# Antibody variants against a cyanobacterial TPS domain protein

The target is the filamentous haemagglutinin FhaB/tRNA nuclease CdiA-like TPS domain-containing protein from Cyanophyceae.

Target sequence: MAALTDITWQQLEAASGLSFISSDSSGLIIRLQPLTGSNSTNKNSPGVVQALFKLREFAAIAQVSANQGKVIGERLASFPPSSSGTAVDGYVIQAGQIIAKNPLSNTGLGGVNN

Starting antibody Fv, numbered sequentially along VH and along VL: VH: QVQLQESGPGLVKPSETLSLTCTVSGFSIDYNWWHWVRQAPGKGLEWLGVIFPSLFPKYNTPFTSRLTISVDTSKNQFSLKLSSVTAADTAVYYCARKDFNHETHWGQGTLVTVSS VL: EIVLTQSPDFQSVTPKEKVTITCRASQSIGKALHWYQQKPDQSPKLLIKHADELLSGIPSRFSGSGSGTDFTLTINSLEAEDAATYYCQQHNMWPLTFGQGTKLEIK

All structures and binding effects here come from computation, not measurement.

## Variant 1

Q: VL Gly30 grazes target Arg31, and VL Met93 grazes target Leu18 and Gln33. Would G30L with M93L disrupt binding?

A: No, predicted binding improves, and this becomes the parent for subsequent changes. VL Leu30 packs against target Phe20, Ser22 and Arg31, and VL Leu93 against target Gln33 and Pro34. Burying more surface probably helps, though neither change is isolated.

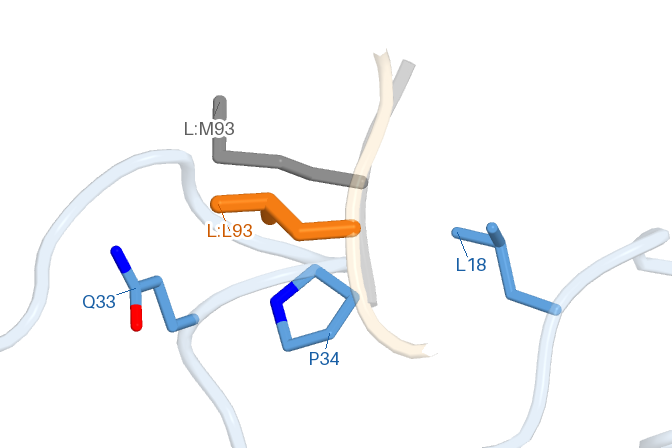
VL M93L near target Leu18, Gln33 and Pro34, with the old side chain gray, the new orange and the target blue. In every panel, a dashed line is a polar contact in that particular model; the text goes by what most predictions agree on, which may be fewer bonds.

## Variant 2

Q: VH Phe100 contacts target Ala14, Ala15, Ile61 and Ser65, and VH His102 touches target Ala14. Does F100M with H102K bind more tightly or more loosely?

A: Far more loosely, by prediction, with no reliable pose. Flexible chains may substitute poorly for rings against these helical residues.

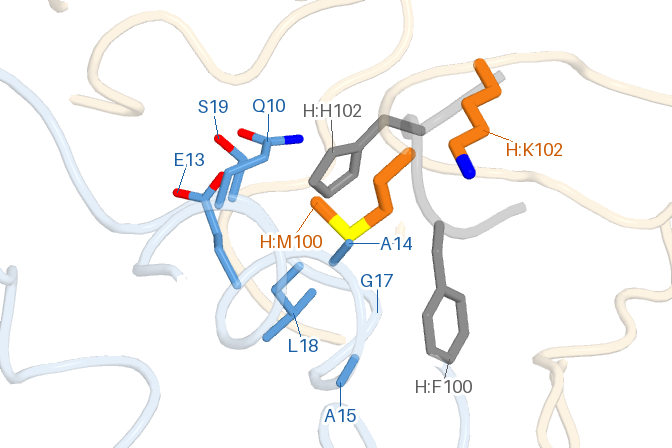
VH F100M and H102K, overlaid on the parent's pose, near target Glu13, Ala14 and Ala15.

## Variant 3

Q: VL Asn92 hydrogen-bonds to target Arg31 and the Ser19 backbone, while VL Leu96 grazes target Leu18. How does N92Y with L96W affect binding?

A: It erodes predicted binding. VL Tyr92 trades those bonds for packing against target Phe20, Arg31 and Pro34. VL Trp96 only brushes target Gly17 and Leu18, so its bulk may be unproductive.

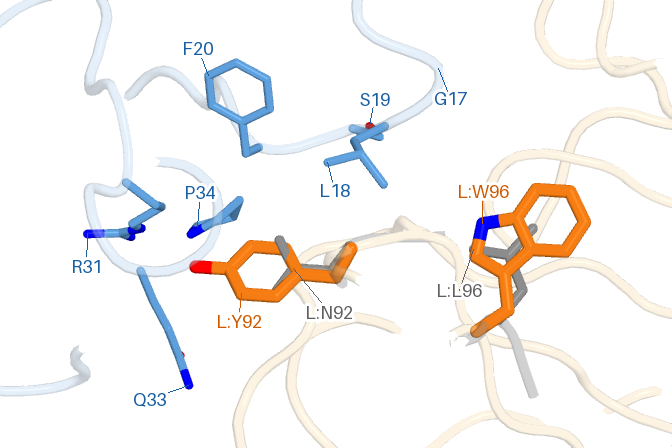
VL N92Y and L96W near target Leu18, Phe20 and Arg31.

## Variant 4

Q: VH Trp33 hydrogen-bonds to the target's Ala15 backbone and covers Ser16 and Gly17. VL Leu30 contacts target Phe20, Ser22 and Arg31. Is W33Y with L30D a stronger binder?

A: No, it is predicted to be weaker. VH Tyr33 adds a hydrogen bond to target Ser16, and VL Asp30 one to target Ser22. These may not repay the lost packing on target Phe20 and Arg31.

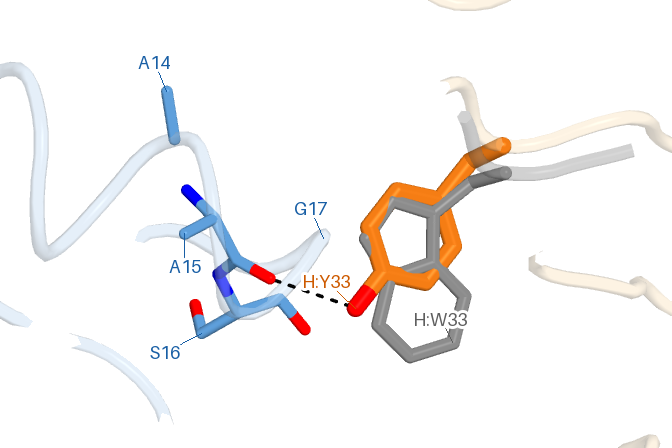
VH W33Y near target Ala15, Ser16 and Gly17.

## Variant 5

Q: VH Phe100 sits against target Ala14, Ala15, Ile61 and Ser65, and VL Leu93 against target Gln33 and Pro34. What would you anticipate from F100W with L93W?

A: A steep decline in predicted binding. No dependable pose emerges, perhaps because tryptophan overfills one or both sites.

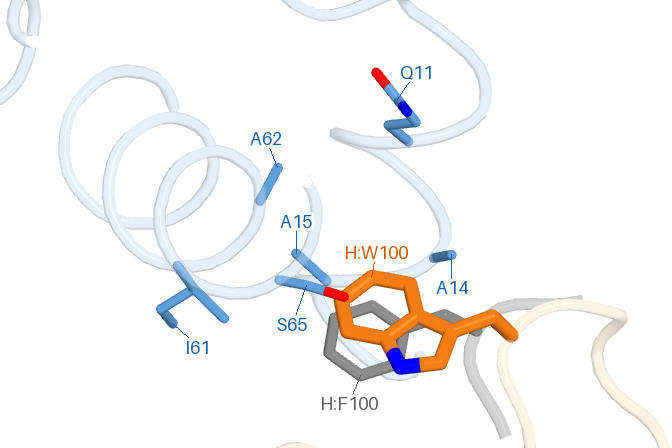
VH F100W near target Ala14, Ala15, Ile61 and Ser65.

## Variant 6

Q: VH Trp33 hydrogen-bonds to target Ala15, and the VL Ser28 backbone to target Arg31. Would W33K with S28W disrupt binding?

A: Yes, modelled binding is severely disrupted, leaving the pose uncertain. Lysine puts a charge where a ring covered uncharged target residues, a plausible cost, though S28W may contribute.

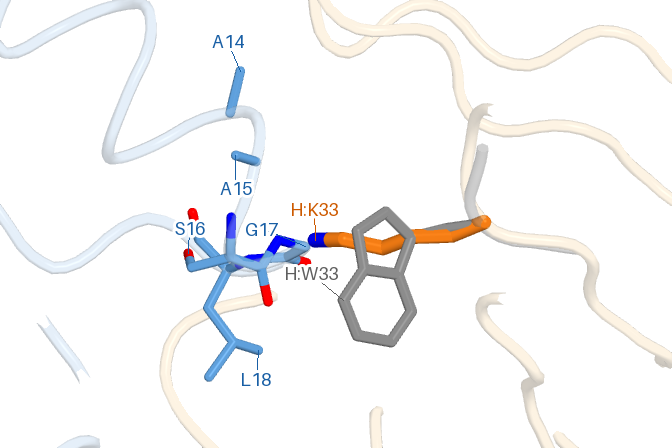
VH W33K, overlaid on the parent's pose, near target Ala15, Ser16 and Gly17.

## Variant 7

Q: VL Asn92 hydrogen-bonds to target Ser19 and Arg31, and VL Trp94 covers target Gly17 and Leu18. Does N92Y with W94R tighten or loosen binding?

A: It tightens predicted binding, and both changes enter the parent. VL Tyr92 again meets target Phe20, Arg31 and Pro34. VL Arg94 retains contact with target Leu18 and hydrogen-bonds to the Ser16 backbone. Since N92Y also appeared in variant 3, the difference probably lies in gaining arginine or avoiding L96W.

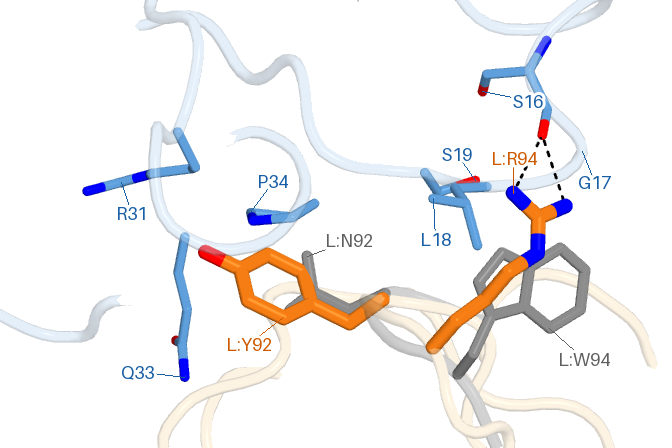
VL N92Y and W94R near target Ser16, Leu18, Arg31 and Pro34.

## Variant 8

Q: VH Phe52 rests on target Ile61, and VH Phe100 spans target Ala14, Ala15, Ile61 and Ser65. What does F52I with F100M do to binding?

A: It sharply erodes computed binding. VH Ile52 still reaches target Ile61, but VH Met100 keeps only target Ala15. Losing the ring that bridges two helical stretches is the likely cost.

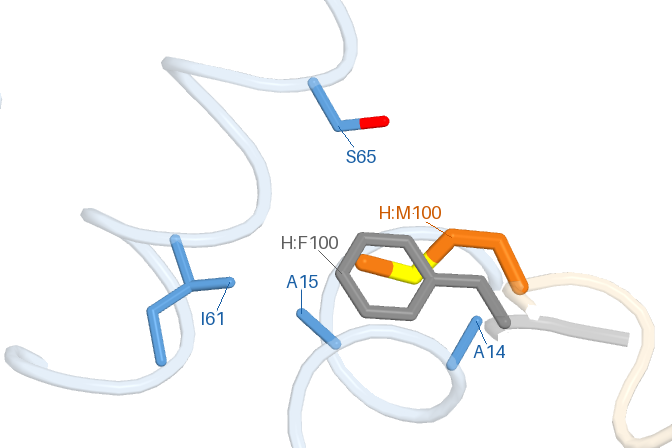
VH F100M near target Ala14, Ala15, Ile61 and Ser65.

## Variant 9

Q: VL Leu30 contacts target Phe20, Ser22 and Arg31, while VL Arg94 engages target Ser16 and Leu18. Is L30T with R94L stronger than the parent?

A: No, it is predicted to be much weaker, without a trustworthy pose. Leucine cannot supply arginine's hydrogen bond, and threonine may cover less surface.

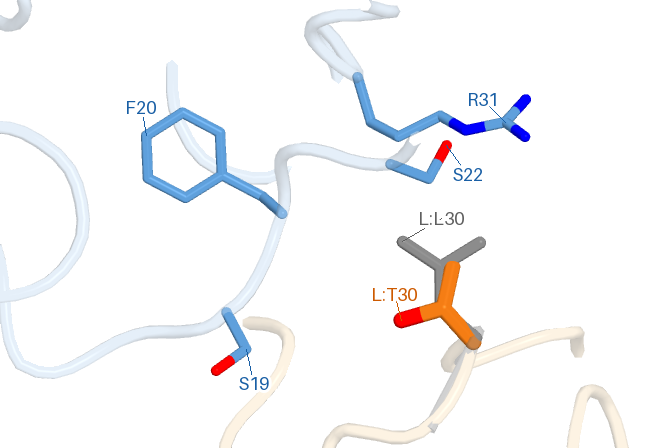
VL L30T, overlaid on the parent's pose, near target Phe20, Ser22 and Arg31.

## Variant 10

Q: VH Tyr31 touches target Val64, and VH Phe100 bridges target Ala14, Ala15, Ile61 and Ser65. What would you expect from Y31F with F100P?

A: A large predicted decline. VH Phe31 preserves its contact, but VH Pro100 reaches only target Ala14. Proline is probably too short and may reshape the loop.

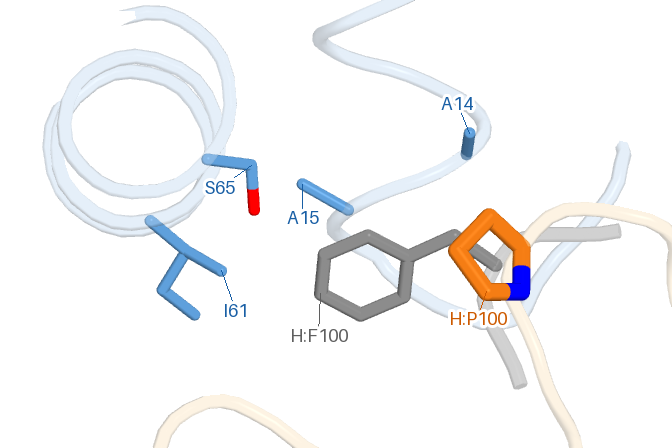
VH F100P near target Ala14, Ala15, Ile61 and Ser65.

## Variant 11

Q: VH Phe56 brushes target Gln94, and VL Leu30 lies against target Phe20, Ser22 and Arg31. Would F56L with L30K disrupt binding?

A: Yes, predicted binding falls sharply, and no pose is convincing. Lysine may repel target Arg31, although losing the VH ring could also matter.

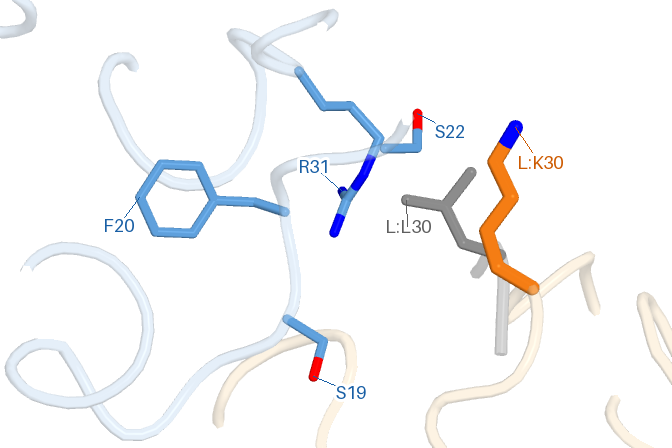
VL L30K near target Phe20, Ser22 and Arg31.

## Variant 12

Q: VH Phe100 contacts target Ala14, Ala15, Ile61 and Ser65, and VL Tyr92 contacts target Phe20, Arg31 and Pro34. Does F100S with Y92F bind more tightly or more loosely?

A: More loosely, as modelled. VL Phe92 preserves the packing, whereas VH Ser100 merely grazes target Ala14, making it the likelier cause.

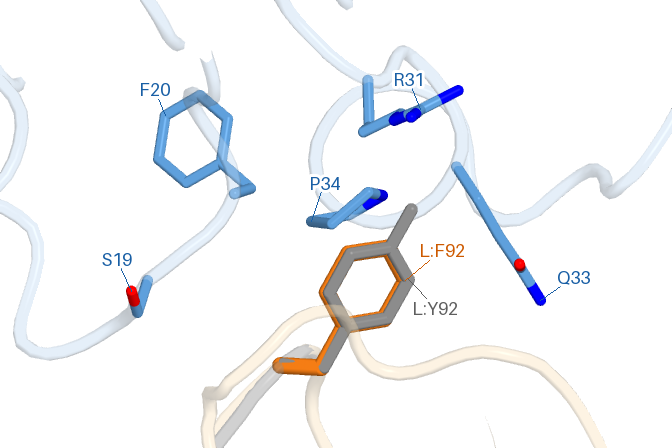
VL Y92F near target Phe20, Arg31 and Pro34.

## Variant 13

Q: VH Phe52 touches target Ile61, and VL Gln27 hydrogen-bonds to target Gln33. How does F52L with Q27G alter binding?

A: It erodes predicted binding. VH Leu52 keeps its contact, but VL Gly27 makes no lasting one, and VH Trp33 loses target Phe58. The missing bond and looser neighbouring packing may both contribute.

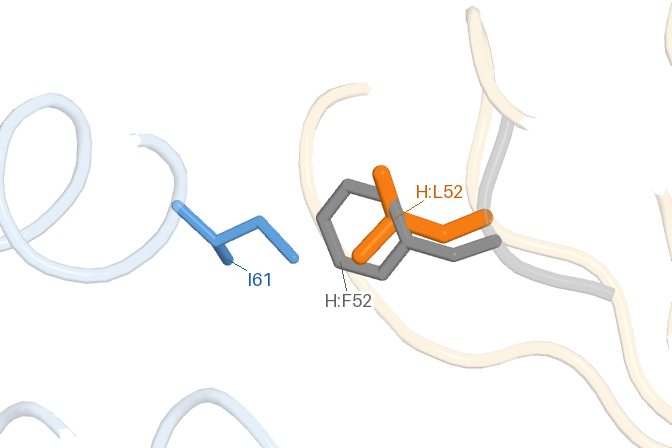
VH F52L beside target Ile61.

## Variant 14

Q: VH Trp33 engages target Ala15, Ser16 and Phe58, and VL Leu93 touches target Gln33 and Pro34. Is W33Y with L93Y a stronger binder?

A: No, far weaker by prediction, with no reliable pose. W33Y accompanied a milder loss in an earlier parent, so a ring at VL 93 may add to the damage.

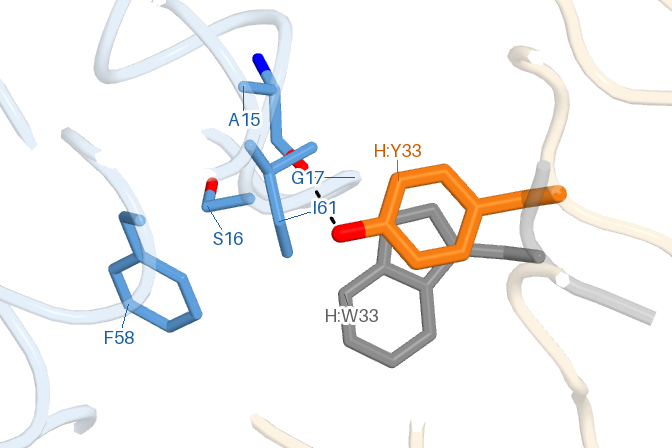
VH W33Y near target Ala15, Ser16 and Phe58.

## Variant 15

Q: VH Leu55 skims target Glu57 and Ile61, while VL His91 packs against and hydrogen-bonds to target Ser19. What would you anticipate from L55S with H91S?

A: A large drop in computed binding. VL Ser91 retains the hydrogen bonds but not the packing, VH Ser55 has no steady partner, and VH His102 loses target Gly17 and Leu18. The small serines probably leave gaps.

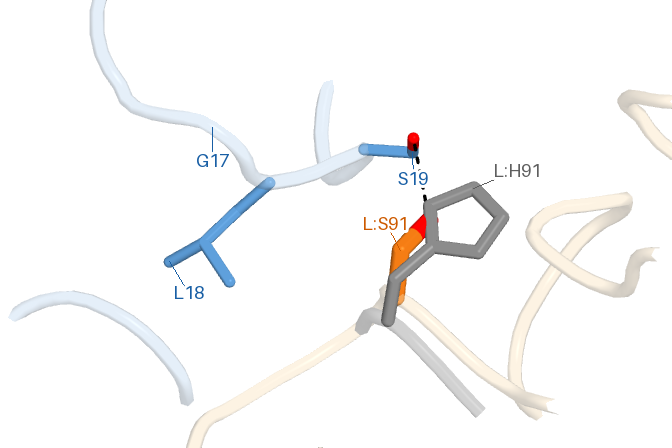
VL H91S near target Gly17, Leu18 and Ser19.

## Variant 16

Q: VH Lys58 has no lasting target contact, and VL Leu93 touches target Gln33 and Pro34. Would K58E with L93M disrupt binding?

A: No, predicted binding improves, and this becomes the parent. VL Met93, the starting residue, keeps leucine's partners, while VH Glu58 just reaches target Lys54. Charge attraction may help, but these contacts do not clearly explain the gain.

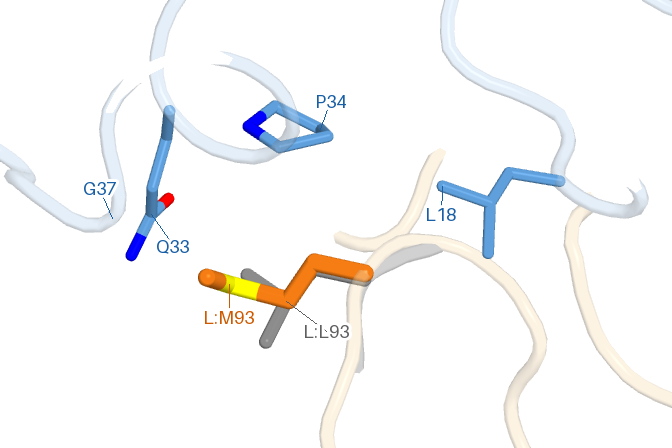
VL L93M near target Gln33 and Pro34.

## Variant 17

Q: VL Ala32 rests on target Ser19, and VL Arg94 engages target Leu18 and the Ser16 backbone. Does A32I with R94E tighten or loosen binding?

A: It greatly loosens predicted binding, leaving the pose unresolved. Glutamate cannot donate arginine's hydrogen bond, and isoleucine may crowd target Ser19.

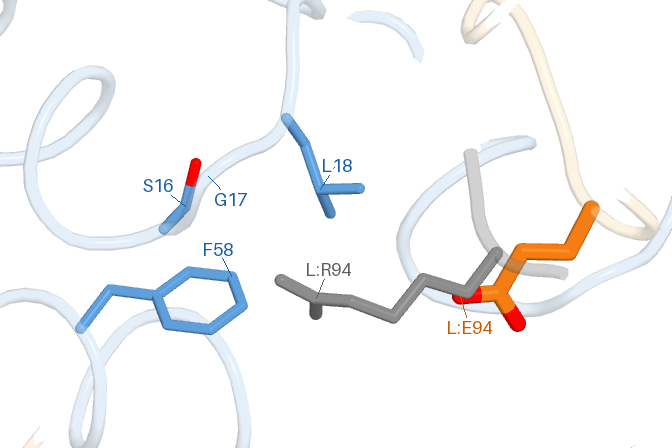
VL R94E near target Ser16, Leu18 and Phe58.

## Variant 18

Q: VL Leu30 contacts target Phe20, Ser22 and Arg31, and VL His91 holds target Ser19. How does L30H with H91Q affect binding?

A: It leaves predicted binding about as is, and the parent stays. VL His30 packs against and hydrogen-bonds to target Arg31. VL Gln91 keeps the backbone bond to target Ser19 and covers target Gly17 and Leu18. The new contacts apparently offset those lost.

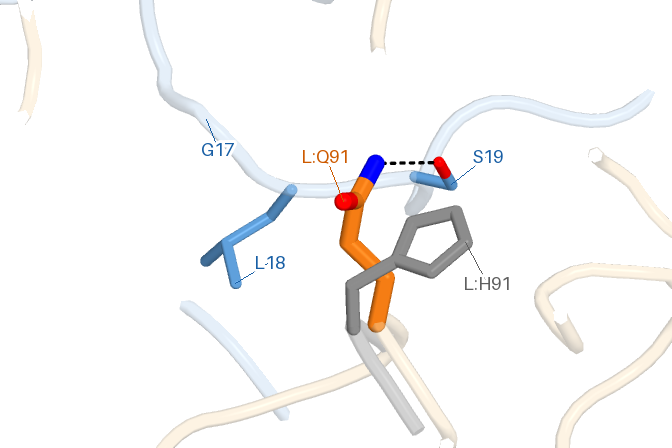
VL H91Q near target Gly17, Leu18 and Ser19.

## What the predictions favor

Variant 16 is best overall, carrying VH K58E and VL G30L, N92Y and W94R. Its predicted binding is far better than the start's, with moderate confidence in the interface.

Final sequence: VH: QVQLQESGPGLVKPSETLSLTCTVSGFSIDYNWWHWVRQAPGKGLEWLGVIFPSLFPEYNTPFTSRLTISVDTSKNQFSLKLSSVTAADTAVYYCARKDFNHETHWGQGTLVTVSS VL: EIVLTQSPDFQSVTPKEKVTITCRASQSILKALHWYQQKPDQSPKLLIKHADELLSGIPSRFSGSGSGTDFTLTINSLEAEDAATYYCQQHYMRPLTFGQGTKLEIK

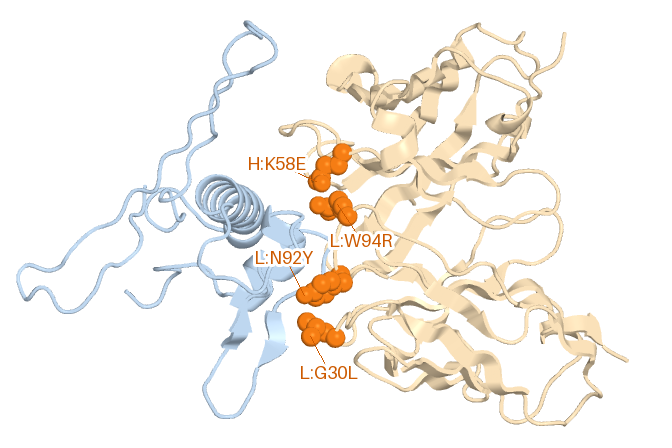
The final complex, with the target pale blue, the binder pale orange and side chains differing from the start as orange spheres.

The predictions favor aromatic VH residues against the target's helices: Phe100 across target Ala14, Ala15, Ile61 and Ser65, Trp33 at target Ala15, Ser16 and Phe58, and Phe52 on target Ile61. Glutamate at VH 58 may complement target Lys54.

In VL, they favor Leu30 and Tyr92 over target Phe20 and Arg31, methionine or leucine at 93 against target Gln33 and Pro34, and Arg94 bonding to the target's Ser16 backbone. VL 91 pairs its backbone with target Ser19 and seems to need enough side chain to pack. Glutamine serves there alongside histidine at VL 30.

The predictions discourage replacing VH Phe100, Trp33 or Phe52, placing a charge at VL 30 or a ring at VL 93, shrinking VH Leu55 and VL His91 to serine, and exchanging VL Arg94 for leucine or glutamate. Because the changes come in pairs, each single-position preference remains an inference.